The target is an HMA domain-containing protein from Spirochaetota.

Target sequence: MKTKTITINGMHCGSCVKLIKDEFAKIETIHSVDIDLGKKEAVIEYSSDELDLHELDTLIQPFGFSIIDKKKLNLN

Starting minibinder sequence: SAERAARRLLRRLERRPKEAIRVYRDFVREAERSRSPDLRRVLRILKRKVREEGVDFDIMTNPKQAYAIVRNLIKEVMEELAN

The predicted pose of the binder on its target:
Amino acid sequence: MKTKTITINGMHCGSCVKLIKDEFAKIETIHSVDIDLGKKEAVIEYSSDELDLHELDTLIQPFGFSIIDKKKLNLN
Amino acid sequence: SAERAARRLLRRLERRPKEAIRVYRDFVREAERSRSPDLRRVLRILKRKVREEGVDFDIMTNPKQAYAIVRNLIKEVMEELAN
């Protein structure tokens, strides 16, 4: 089981969090999604070899959300 | 019943999915003017959930997001009424 932290732009309320969780749950290899609205971060547990961020972005883009790659993730 | 009133609101939303915020606002206006205990109870729960979840319809410009959020709020109202 692997984890990855991503940043999601466009989340403004708890209802946004639930919507994104429901969309990501459609992917069978995703086992959990934990979203911190204040940080605009999602921690994803998954079983696949890689997590396809383009696929995730495509799922939520119609609702006005986008996945972004922040400099703090690059500064690890 | 309040539950039937909430189901009626959900059906109104589903008939006009691209106008979710207007459906919400029209219901609020209707319920505020109504003597119906059922409509007032739905309104009270609905407004509390909007506040608790921090929903701000004034900045919500994406129609699919608006529909999904309003639908979810109504479903949460129905769940609370069922308990």

All structures and changes in binding described here are computed predictions, not measurements.

## Variant 1: A68→M

Q: What does A68→M, in helix 4 of the starting binder, do?

A: It makes the binder far less likely to bind, by the model. The binder's A68 rests against target L19 and F63, whereas the methionine variant cannot be placed with confidence. This hydrophobic patch probably has room for only a small side chain, and the starting design remains the running best.

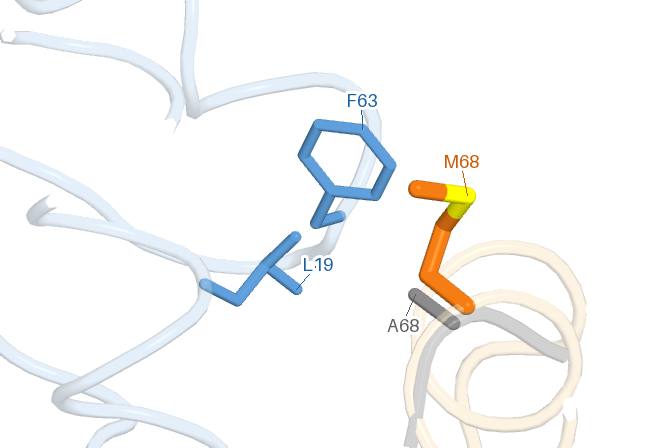
A68→M beside target L19 and F63, with the old side chain gray, the new one orange and target residues blue. The close-ups each come from a single predicted structure, whose polar contacts are dashed; the text counts only contacts that most of the models share.

## Variant 2: Q65→I

Q: How does Q65→I, one turn earlier in helix 4, fare?

A: It underperforms badly in silico and is dropped. The binder's Q65 hydrogen-bonds to the backbone of target F63 and lies against F63 and F65. With isoleucine, no reliable binding geometry emerges, plausibly because this short, branched side chain cannot supply the hydrogen bond.

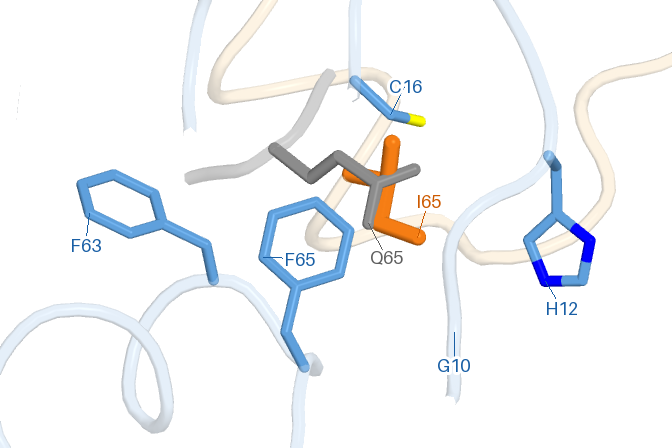
Q65→I with target G10, H12, C16, F63 and F65.

## Variant 3: N72→S

Q: What follows from N72→S, farther along helix 4?

A: Predicted binding is essentially unchanged, so the substitution is not kept. The binder's N72 only grazes target K18, and serine makes no lasting contact, suggesting that asparagine contributes little. Elsewhere, binder N62 picks up a contact with target G64, without evident benefit.

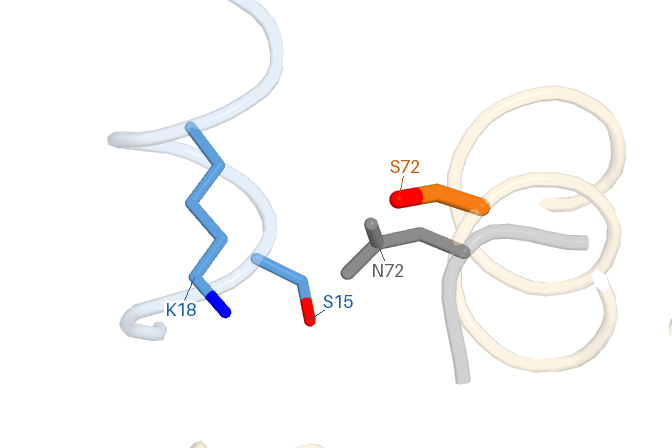
N72→S with target S15 and K18.

## Variant 4: K64→E

Q: What happens when K64→E reverses a charge in helix 4?

A: The substitution is predicted to destabilize the complex, and lysine stays. The binder's K64 leans on target P62 and F63, while the glutamate variant's placement is uncertain. Lysine forms no salt bridge with the target here, so its long hydrocarbon stem may be what matters.

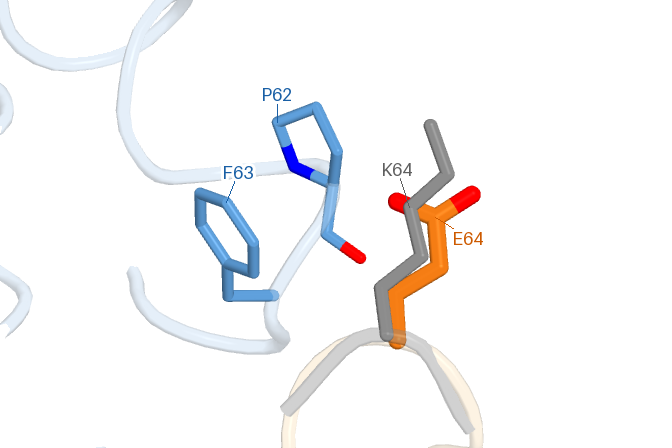
K64→E beside target P62 and F63.

## Variant 5: I69→W

Q: How does I69→W, in helix 4, compare with the running best?

A: By the model, this variant is much less likely to bind, and it is discarded. The binder's I69 sits against target S15, but tryptophan yields no dependable arrangement of the two chains. Its double ring may be too large to fit against the target's helix.

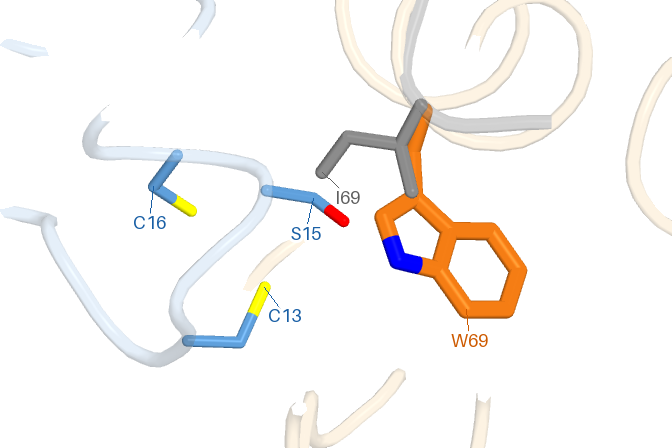
I69→W, laid onto the earlier design's pose, with target C13, S15 and C16.

## Variant 6: E53→M

Q: What is the effect of E53→M, in the binder's helix 3?

A: The variant underperforms in silico and is set aside. The binder's E53 makes a backbone-to-backbone hydrogen bond with target G14 and also hydrogen-bonds to S15. Methionine leaves the docking uncertain. It retains the backbone groups, so losing the acidic side chain is the likelier cause.

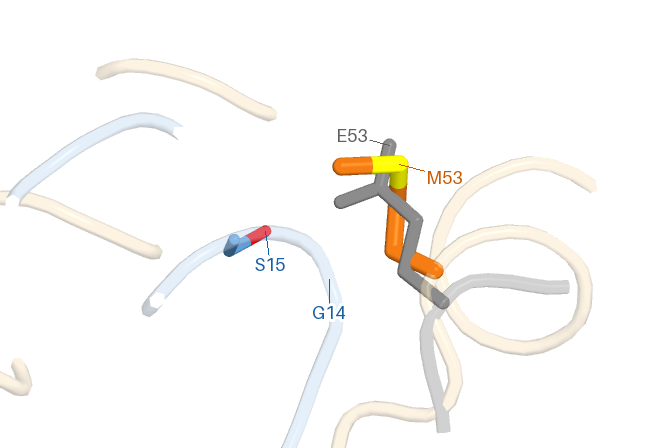
E53→M beside target G14 and S15.

## Variant 7: I69→L

Q: What comes of I69→L, which exchanges a helix 4 residue for its isomer?

A: It is predicted to destabilize the complex severely, so isoleucine stays. The contact between binder I69 and target S15 gives way to an unreliable placement. Since leucine matches isoleucine in size, shape appears to matter, perhaps through isoleucine's branch close to the backbone.

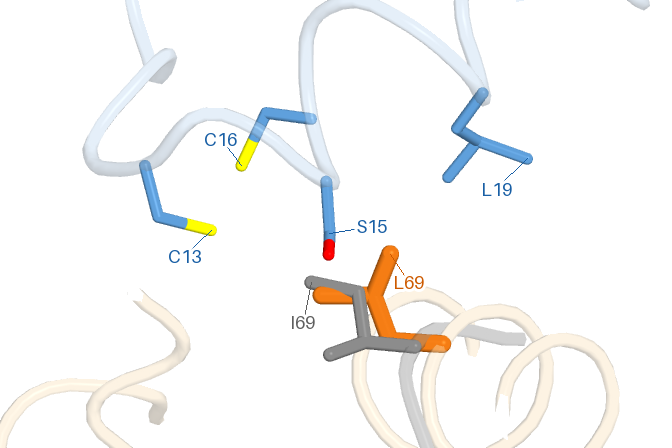
I69→L with target C13, S15, C16 and L19.

## Variant 8: E53→L

Q: How does the binder respond to E53→L in helix 3?

A: It becomes less likely to bind, by the model, and leucine is not adopted. Where binder E53 hydrogen-bonds to target G14 and S15, the leucine variant finds no convincing fit. Together with the methionine result, this suggests that the site prefers a polar or charged partner.

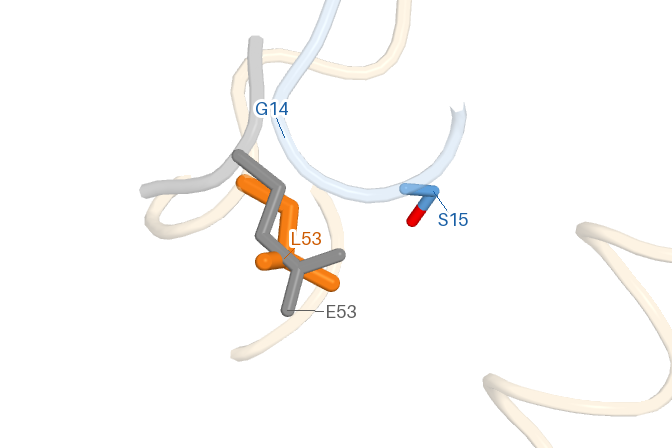
E53→L beside target G14 and S15.

## Variant 9: A68→F

Q: What does an aromatic ring in helix 4, through A68→F, bring?

A: The variant underperforms by a wide margin in silico, and alanine is retained. The methyl group of binder A68 nestles against target L19 and F63, but phenylalanine leaves the complex poorly defined. As with methionine, the added bulk probably holds the surfaces apart.

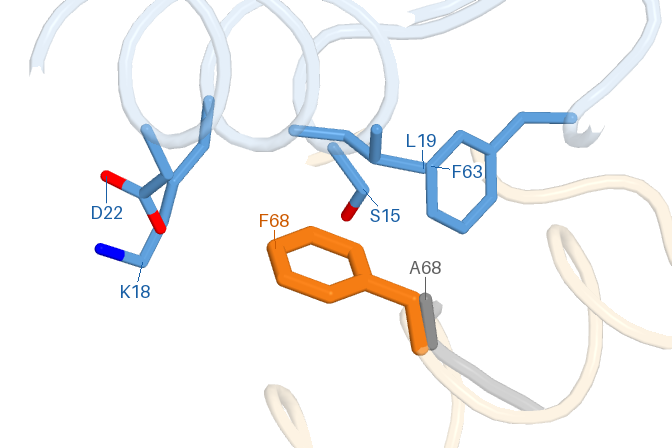
A68→F with target S15, K18, L19, D22 and F63.

## Variant 10: I69→F

Q: And what about phenylalanine at the next position, I69→F?

A: A large destabilization of the complex is predicted, leaving the running best unchanged. Isoleucine meets target S15, whereas this variant has no trustworthy bound position. Tryptophan, leucine and phenylalanine are all hydrophobic, so that property alone seems insufficient here.

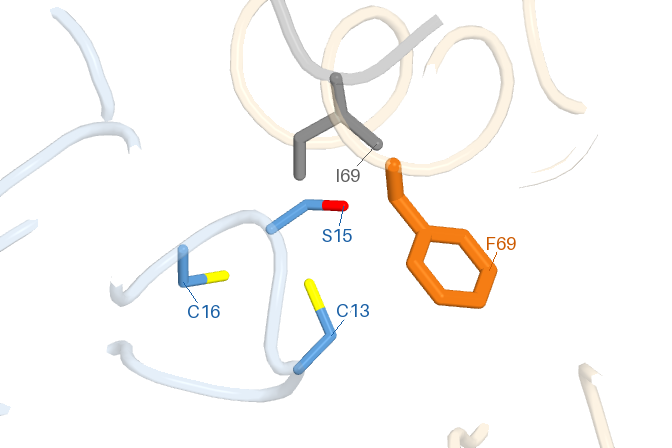
I69→F with target C13, S15 and C16.

## Variant 11: N72→Y

Q: Where does N72→Y, in helix 4, leave the design?

A: It is less likely to bind, by the model, so the starting design still stands. The binder's N72 merely brushes target K18, yet tyrosine makes the placement doubtful. Because serine is tolerated, the rigid ring is a likelier problem than the loss of asparagine.

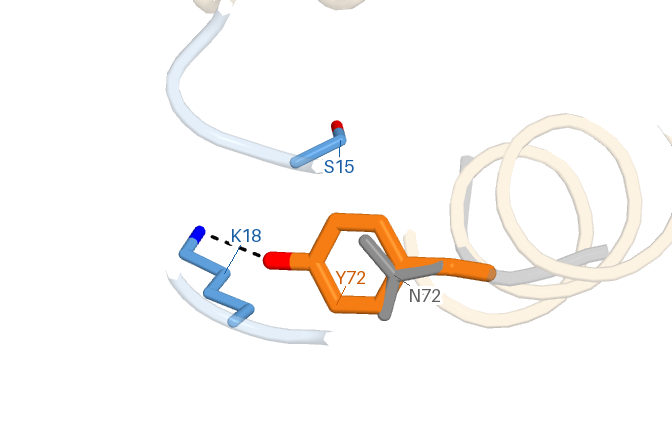
N72→Y with target S15 and K18.

## Variant 12: Q65→R

Q: What results from Q65→R in helix 4?

A: The variant far outperforms the starting design in silico and becomes the running best. Like glutamine, binder R65 hydrogen-bonds to the backbone of target F63 and contacts F63 and F65. It adds hydrogen bonds to the backbones of target loop residues G10 and G64, plus packing against C16. Arginine's reach and multiple hydrogen-bond donors probably let it bridge backbone carbonyls that glutamine cannot span and isoleucine cannot engage.

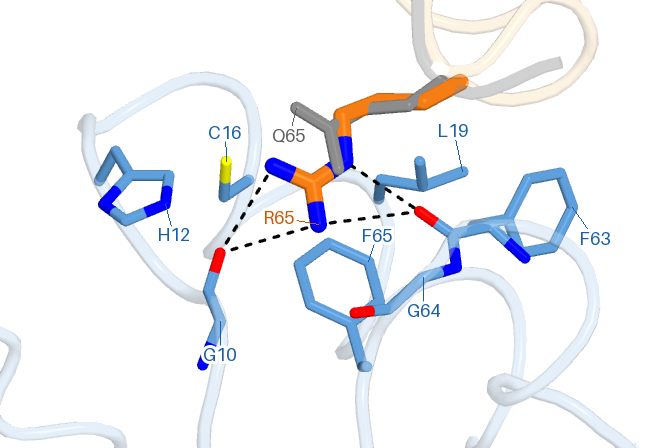
Q65→R with target G10, H12, C16, L19, F63, G64 and F65.

## Variant 13: E53→D

Q: With R65 in place, what does E53→D in helix 3 do?

A: It is predicted to stabilize the complex and is carried forward. In the R65 design, binder E53 hydrogen-bonds to target G14 and S15, and also lies against K18 and forms a salt bridge with it. Aspartate keeps the hydrogen bonds and salt bridge but packs against G14 and S15 instead of K18. The shorter acid may allow a snugger fit at the start of the target's helix.

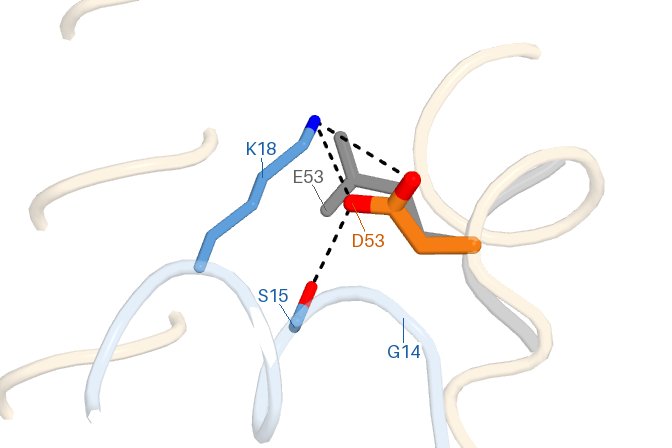
E53→D with target G14, S15 and K18.

## Variant 14: N72→M

Q: How does N72→M fare in the binder carrying R65 and D53?

A: By the model, the variant is more likely to bind, making it the new running best. Here binder N72 has no persistent target contact, while methionine reaches target S15 and K18. A flexible, nonpolar chain can plausibly settle along the lysine's stem, where serine is too short and tyrosine too rigid, although both were tried in the starting design.

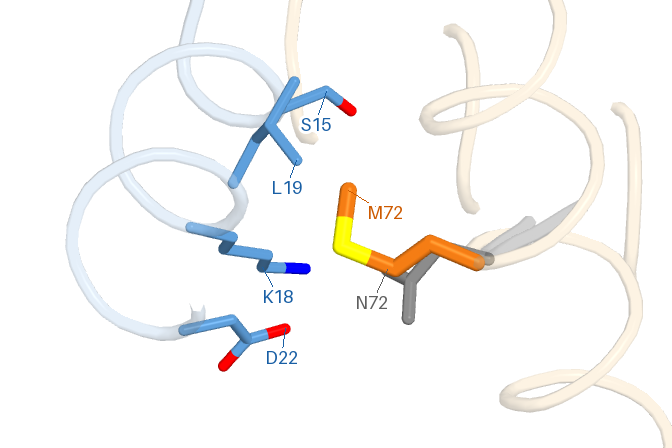
N72→M with target S15, K18, L19 and D22.

## Variant 15: E76→A

Q: What changes with E76→A, another turn along helix 4?

A: The variant underperforms the running best in silico, so glutamate stays. The binder's E76 forms a salt bridge with target K18, and alanine makes no consistent contact. Binder M72 also trades its contact with target S15 for one with L19. The missing charge pair is the simplest explanation, though that shift may contribute.

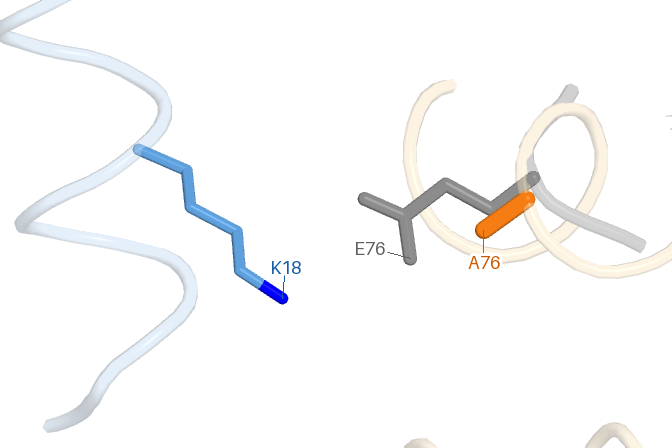
E76→A beside target K18.

## Variant 16: L73→D

Q: What is the outcome of L73→D in helix 4?

A: It is predicted to destabilize the complex greatly and is rejected. Leucine and aspartate alike only skim target S15, although binder R65 loses its contact with target C16. These contacts hardly explain so large an effect. Leucine may support the binder's own fold, which a charged residue with low helix propensity could disturb.

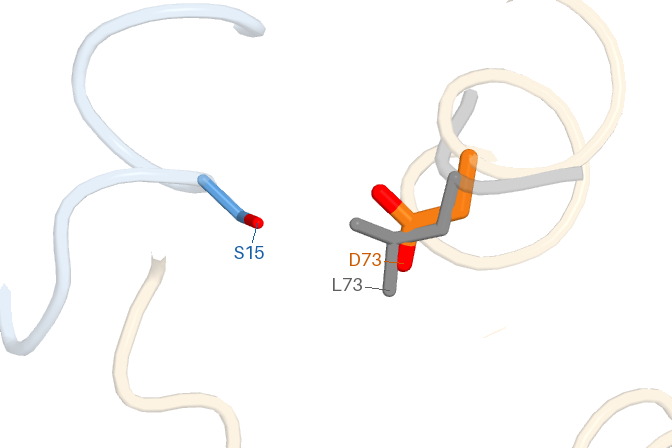
L73→D beside target S15.

## What the predictions favor

The best design overall carries Q65→R, E53→D and N72→M. It far outperforms the starting design in silico, and its interface is predicted with confidence.

Final sequence: SAERAARRLLRRLERRPKEAIRVYRDFVREAERSRSPDLRRVLRILKRKVREDGVDFDIMTNPKRAYAIVRMLIKEVMEELAN

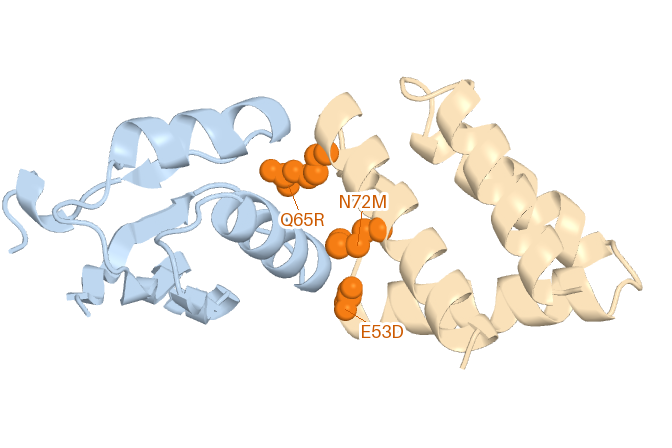
The final complex, with the target pale blue, the binder pale orange and the side chains that differ from the start as orange spheres.

The predictions favor a long hydrogen-bond donor at binder position 65, where arginine engages the backbone of target G10, F63 and G64. At binder position 53 they favor an acid, preferably aspartate, facing target G14, S15 and K18. Target K18 also pairs with binder E76 and offers packing to a flexible methionine at binder position 72.

Close fit appears to govern the rest. The model prefers the binder's small A68 against target L19 and F63, its β-branched I69 against target S15, and its K64 against target F63. The binder's loop residue N62 hydrogen-bonds to the backbone of target P62, though no variant tests its importance.

On the binder, the predictions argue against bulk at 68, leucine or aromatics at 69, tyrosine at 72, and hydrophobic replacements at 53 or 65. They also disfavor removing the acid at 76 or introducing one at 64 or 73, even though L73 scarcely meets the target.